Designing a minibinder against a Sediminispirochaeta response regulator receiver protein

A phenylalanine stands out at this site on the response regulator receiver protein from Sediminispirochaeta. It belongs to a largely helical surface where isoleucines and a leucine lie alongside charged and polar side chains. The binder is a helical miniprotein of 88 residues. All structures and outcomes here are model predictions, and none has been checked by experiment.

Target sequence: MSTILVIDDNDSYRAMLTMFLTEKEFMVIQADNGKSGWKLLHNQKPNLVILDIVMPDQEGIETLIQLRKEYPRLPVIAISGGGKIGPDNYLKLAKAFGADETFEKPVSNTVLLSAIRTLLEP

Starting binder sequence: NEEDEEDEEEKEAIELLKKLIASIIRAMIKIIEQSISGDDKEKKEEYIDLFKKYEDKVLKSNFDDADEVIEFATEVFKEFMKIIAENQ

Backbone model:
């Protein structure tokens, strides 16, 4: 059973992702900010991270940078809603900083599941 | 008119993106401070000075579009990762 860490400060969207992924038989651990997500990452060692890039004070991008530094092989799916510079620019930055896949919120459940399964393949 | 409004929105997006990248470069400087410590003080100061120049450059440069800003950020990140790898 693969463990997915979801880092997103939007309580409703994070809960929706958790319900969906749990229904698909993933173990899901959650964080509502980059700092707590970072601690869970060290302690729980998930197989994949879903990261909201648009979090306060550049916290999403900073988390991605640290993740790429410390865990270069851990798959990361970056998601982005609106934000000051628009979702396209945030997603381009996430890709440039090493995200394996990028999606604009809301992401289709089918697309997200397919990306997760692809990235978890050996 | 609509064309003028779109041009102002693009310019505003570019300026916000430049500020975001400057803030990210400041975060990279903090990571460099934490990652290169002890006996290599001169090398650490050289890297910090370099990234302060990148921060200044992104804020002062005129970019034609957001893609140019992102390209600049990509090159800064590549150098950051090289520095981290060489000092681990």
């Amino acid at each position: 059973m693969s463990t997915i860490l979801v880092i997103d400060d939007n309580d409703s969207y994070r809960a929706m992702l958790t319900m969906f992924l749990t229904e698909k038989e993933f173990m899901v651990i959650q964080a509502d900010n980059g700092k707590s997500g970072w601690k869970l990452l060290h302690n729980q060692k998930p197989n994949l991270v879903i990261l909201d890039i648009v979090m306060p004070d550049q916290e999403g991008i900073e988390t991605l940078i640290q993740l790429r530094k410390e865990y270069p092989r851990l798959p990361v799916i970056a998601i982005s809603g609106g934000g000051k510079i628009g979702p396209d620019n945030y997603l381009k930055l996430a890709k440039a900083f090493g995200a394996d896949e990028t999606f604009e919120k809301p992401v289709s459940n089918t697309v997200l599941l397919s990306a997760i399964r692809t990235l978890l393949e050996p | 008119n609509e064309e003028d409004e779109e041009d102002e929105e693009e310019k505003e997006a570019i300026e916000l993106l430049k500020k975001l990248i400057a803030s990210i470069i400041r975060a990279m400087i903090k990571i460099i401070e934490q990652s290169i410590s002890g006996d290599d003080k001169e090398k650490k100061e050289e890297y910090i000075d370099l990234f302060k120049k990148y921060e200044d450059k992104v804020l002062k440069s005129n970019f034609d579009d957001a893609d140019e800003v992102i390209e600049f950020a990509t090159e800064v990140f590549k150098e950051f990762m090289k520095i981290i790898a060489e000092n681990q």

That phenylalanine is target F97. The binder initially meets it with I24 from helix 1 and with A73 and F77 from helix 3. Each candidate is compared with the parent sequence, the best design up to that point.

With F77L, the binder likely falls far below the parent sequence. Binder F77 lies against target I65 and F97, whereas the leucine version yields no reliable bound arrangement. Leucine is also hydrophobic, so the size and flat shape of the ring probably matter.

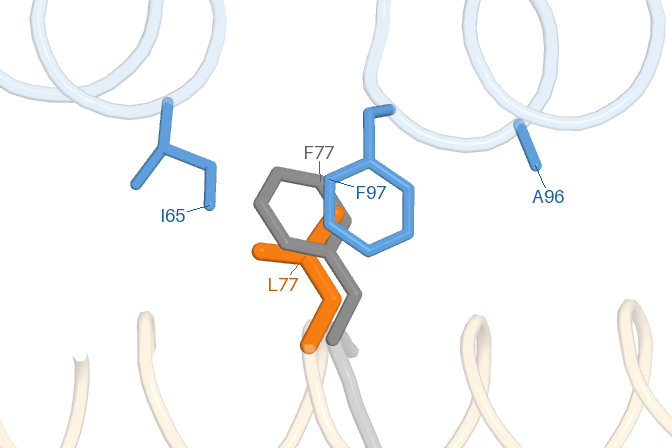
F77L near target I65, A96 and F97, with the old side chain gray, the new one orange and target residues blue. The close-ups each come from a single predicted structure, whose polar contacts are dashed; the text counts only contacts that most of the models share.

Due to F77W, the predicted interaction is severely undermined. The contacts with target I65 and F97 again give way to an uncertain placement of the binder. Since both a smaller side chain and a larger ring fare badly, the space seems closely matched to phenylalanine.

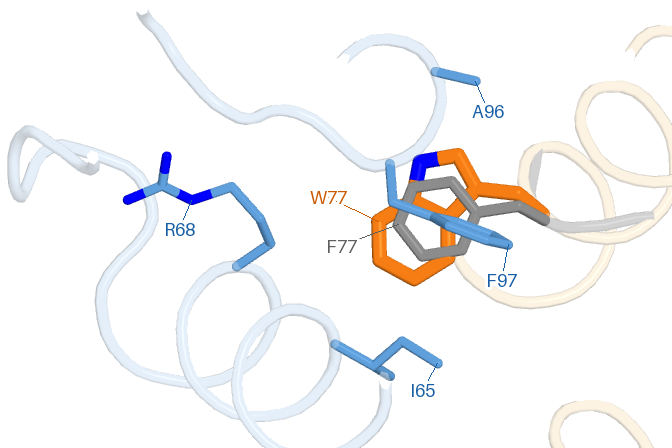
F77W with target I65, R68, A96 and F97.

I31L on the target: probable improvement. This helix 1 residue trades contact with target K69 for contact with Q66. Leucine branches farther from the backbone and generally suits a helix better, which may help, though the exchange of partners alone does not explain the gain. I31L enters the parent sequence.

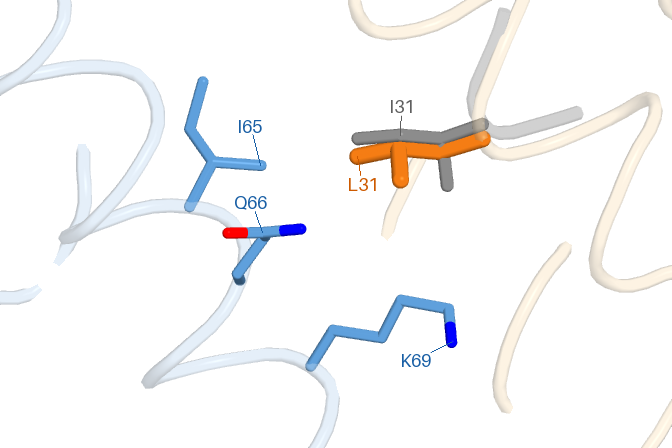
I31L with target I65, Q66 and K69.

Consider I70V. It is predicted to hurt binding. In helix 3, binder I70 touches target N89, K92 and L93. Valine, one carbon smaller, keeps K92 and L93 but loses N89, probably leaving this patch underfilled. The parent keeps isoleucine.

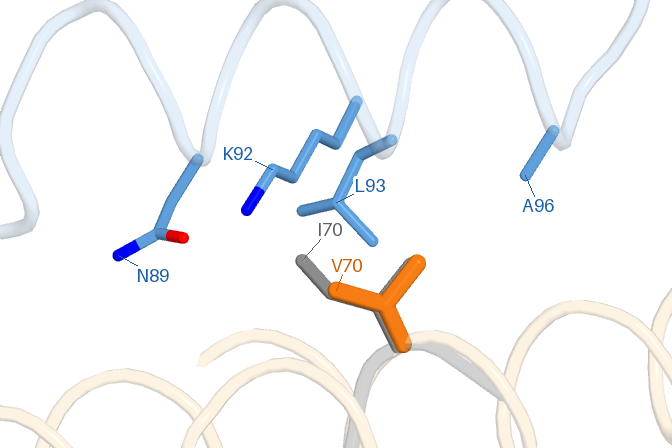
I70V with target N89, K92, L93 and A96.

With K57E, I70V, E75M and E86A together, the binder likely sits well below the parent. V70 now holds only target K92, having lost N89 and L93. Binder position 57 in helix 2 and positions 75 and 86 in helix 3 have no lasting target contact before or after. Valine was already costly alone, but the further decline cannot be assigned to any one mutation.

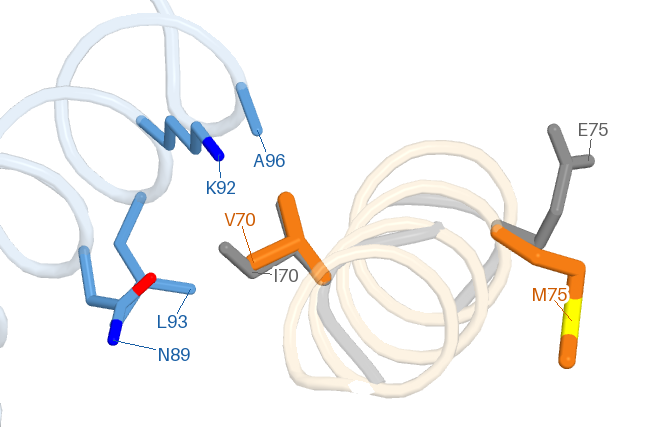
I70V and E75M, with target N89, K92, L93 and A96.

Due to A27F, the modelled interaction is reinforced. Alanine in helix 1 reaches only target E62, while phenylalanine also covers I65 and Q66. The ring plausibly fills vacant space over the isoleucine and the carbon stems of its polar neighbours. A27F joins I31L in the parent sequence.

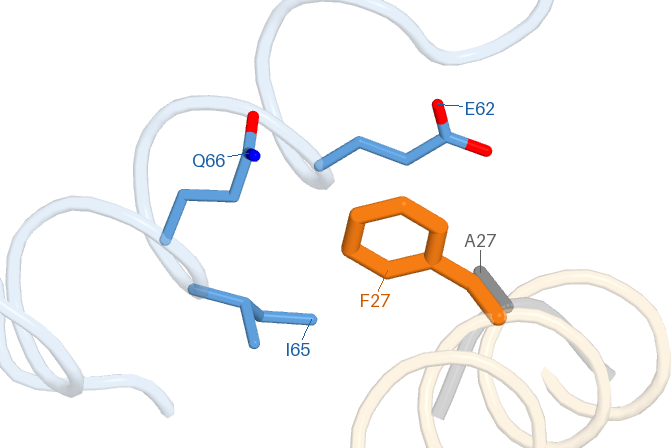
A27F with target E62, I65 and Q66.

L16E on the target: probably a wash. Both side chains rest against K84 in a target loop. Glutamate could in principle pair with lysine, but no salt bridge appears, and this helix 1 position seems to tolerate either chemistry. Leucine stays.

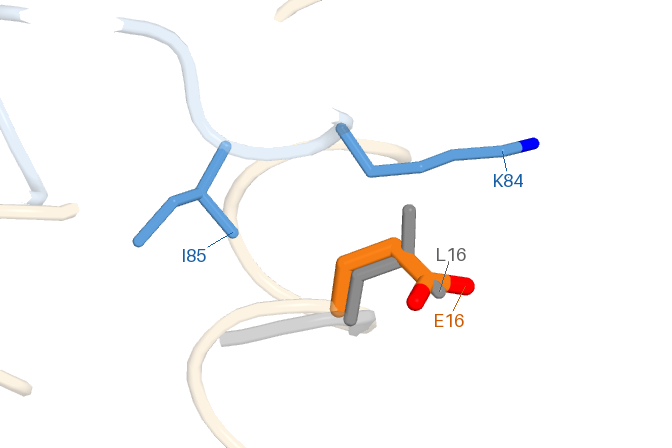
L16E with target K84 and I85.

Consider L16T, M28Q, I70E and A73L together. They are predicted to hurt binding badly. Binder E70 loses steady contact with the target, while L73 adds target L93 to its contact with F97. In helix 1, T16 adds I85 to K84, and Q28 settles against I65, where methionine only grazed I65 and F97. Binder L17, L20 and F77 gain contacts, but F77 leaves I65, T74 leaves A96, and the salt bridge from binder D67 to target K92 breaks. A charge beside target L93 and crowding at binder position 73 are both plausible causes, and neither is isolated.

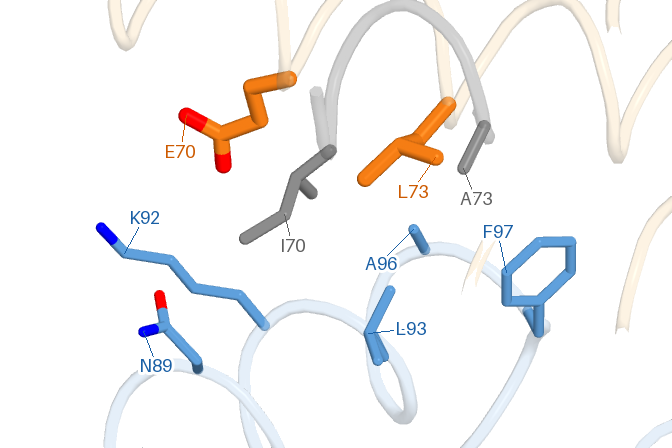
A73L and I70E with target N89, K92, L93, A96 and F97.

With E45D, the binder likely stands level with the parent. The mutation shortens an acidic side chain in helix 2, and neither form engages the target. It is not retained.

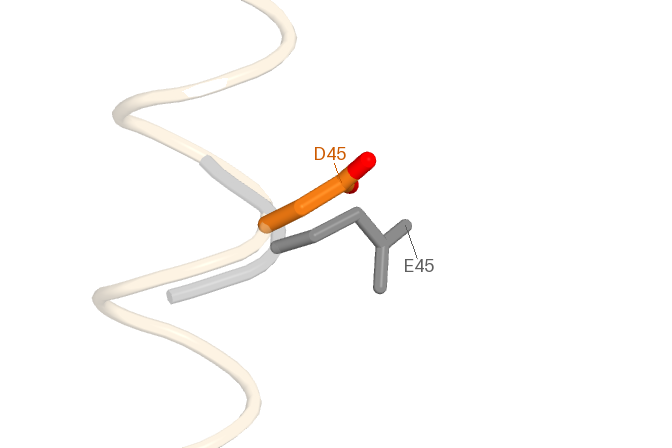
E45D, with no target residue close enough to be drawn.

Due to I70Y, the computed interaction is greatly weakened. Tyrosine keeps target N89, K92 and L93 and even adds a hydrogen bond to N89. Elsewhere, binder L20 gains L93 and M28 gains F97, but L17 loses I85 and T74 loses A96. The bulky ring may shift how the helices sit on the target, at a cost that the hydrogen bond does not repay.

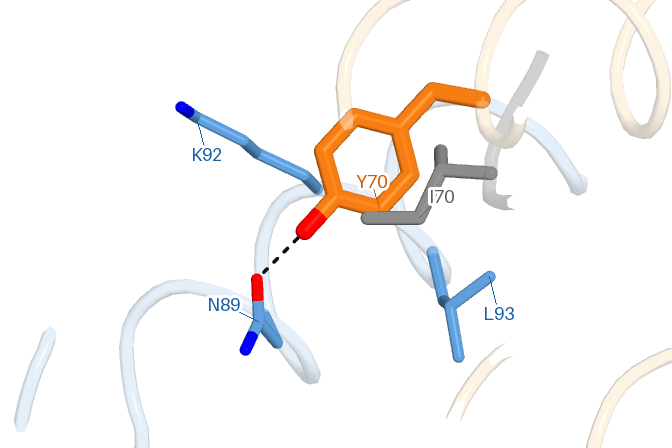
I70Y with target N89, K92 and L93.

S23M on the target: probably no real change. Serine in helix 1 only brushes target Q58, and methionine leans against it more fully. Covering this polar loop residue apparently adds little, and serine remains.

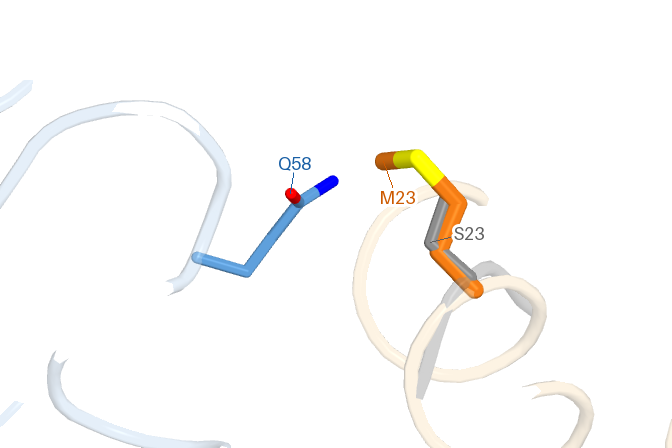
S23M with target Q58.

Consider A13I, L17G, A66F and I70V together. They are predicted to help binding. In helix 1, I13 makes firm contact with target I85, which alanine only skimmed, while G17 gives up leucine's hold on I85 and L93. In helix 3, F66 spreads over I85, N89 and L93, where alanine hardly reached N89. V70 again keeps K92 and L93 without N89. Binder I21 and M28 gain target F97, and T74 loses A96.

The new ring covers what glycine and valine relinquish, and their small size may make room for it. That would explain why I70V is acceptable here despite its cost alone, although no single mutation can be credited. All four enter the parent sequence.

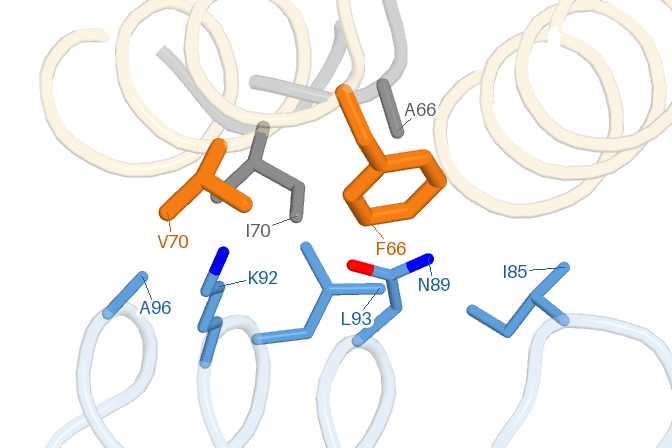
I70V and A66F with target I85, N89, K92, L93 and A96.

With F66R, the binder likely drops far below the parent. Arginine only grazes target N89 and abandons I85 and L93. Binder L20 picks up L93, but I13 loses I85, I21 loses F97, and a hydrogen bond that the parent makes from S23 to target Q58 disappears. A flexible, charged side chain seems a poor cover for this hydrophobic patch, especially with the like-charged target K92 nearby.

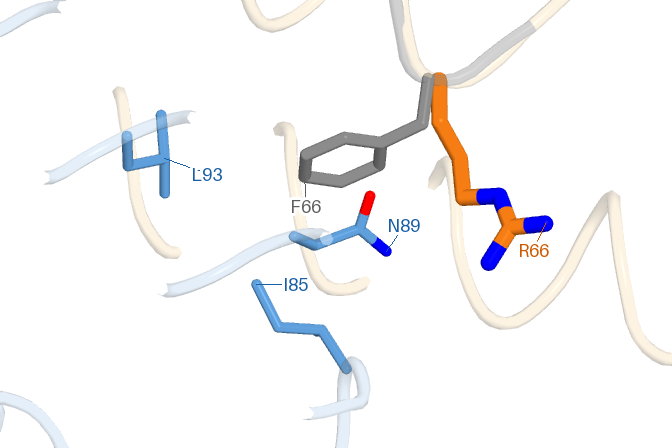
F66R with target I85, N89 and L93.

Due to G38E, the predicted interaction is essentially undisturbed. This binder loop position makes no sustained target contact as either residue, so the added charge has no evident partner. The parent keeps glycine.

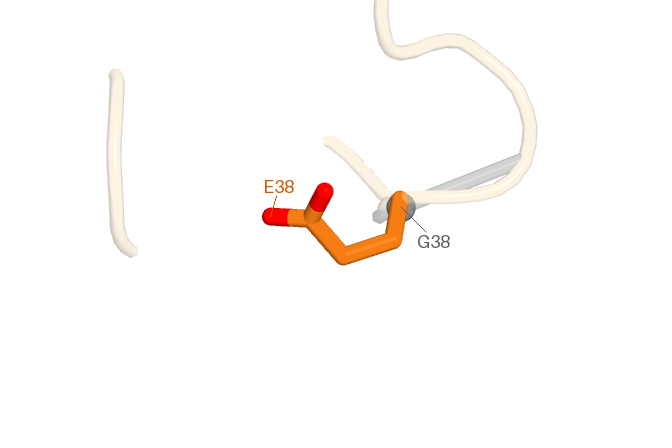
G38E, with no target residue near enough to be shown.

E8K on the target: another probable wash. The mutation reverses a charge early in helix 1, where neither side chain holds any target residue. It is not carried forward.

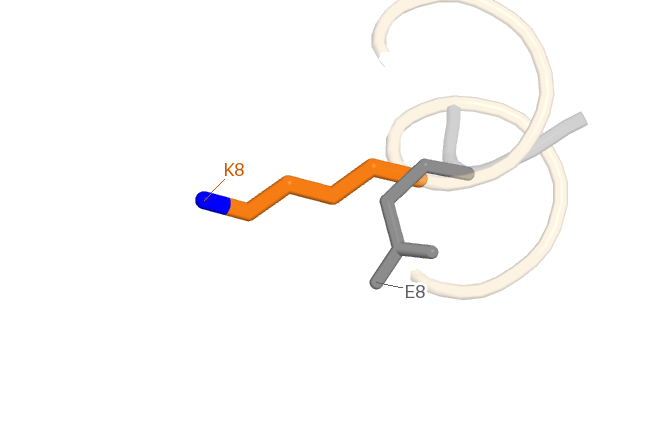
E8K, with no target residue within drawing distance.

Consider L16N, I21V, S23T and F66K together. They are predicted to hurt binding substantially. Binder K66 keeps target N89 but loses I85 and L93. N16 only skims K84 and I85, where leucine now rests on I85. V21 loses F97 and scarcely reaches L93, and T23 lacks the hydrogen bond to Q58. Binder L20 gains target Y90, but I13 loses I85 and M81 loses K69. The lysine echoes the arginine result, though the other mutations may share the responsibility.

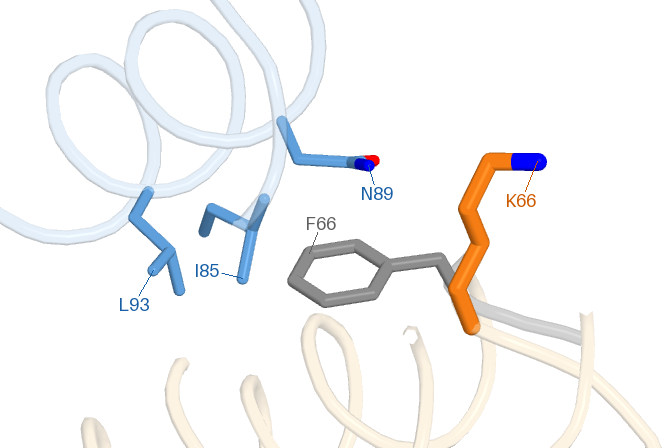
F66K with target I85, N89 and L93.

The best design overall carries A13I, L17G, A27F, I31L, A66F and I70V. It is predicted to bind far better than the starting design, and its interface is modelled with confidence.

Final binder sequence: NEEDEEDEEEKEIIELGKKLIASIIRFMIKLIEQSISGDDKEKKEEYIDLFKKYEDKVLKSNFDDFDEVVEFATEVFKEFMKIIAENQ

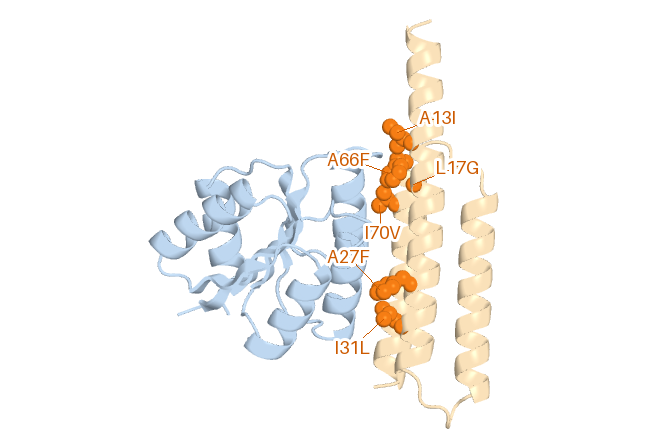
The whole final complex, with the target pale blue, the binder pale orange and side chains that differ from the start as orange spheres.

The predictions favor closely fitted hydrophobic cover over target I65, I85, L93 and F97, supplied by binder helices 1 and 3. Phenylalanine is preferred at binder position 77, against I65 and F97, at 27, across E62, I65 and Q66, and at 66, across I85, N89 and L93. Position 70 suits a compact aliphatic residue: isoleucine originally, or valine in the company of I13, G17 and F66. Leucine is favored over isoleucine at 31, where it ends up against target K69.

Around these positions, the final model has binder I13 and L16 on target I85, binder I21, I24, M28 and A73 around F97, and binder F80, M81 and I84 along K69. Its polar links are a salt bridge from binder D67 to K92 and hydrogen bonds from binder S23 to Q58 and S35 to K69, none shown on its own to be essential.

The predictions argue against leucine or tryptophan at 77, tyrosine at 70 and positive charge at 66, and less directly against glutamate at 70. They show little to gain from the single mutations tried at 8, 16, 23, 38 and 45. Added contacts appear to pay when they fill space over the target's hydrophobic residues without displacing the rest of the interface.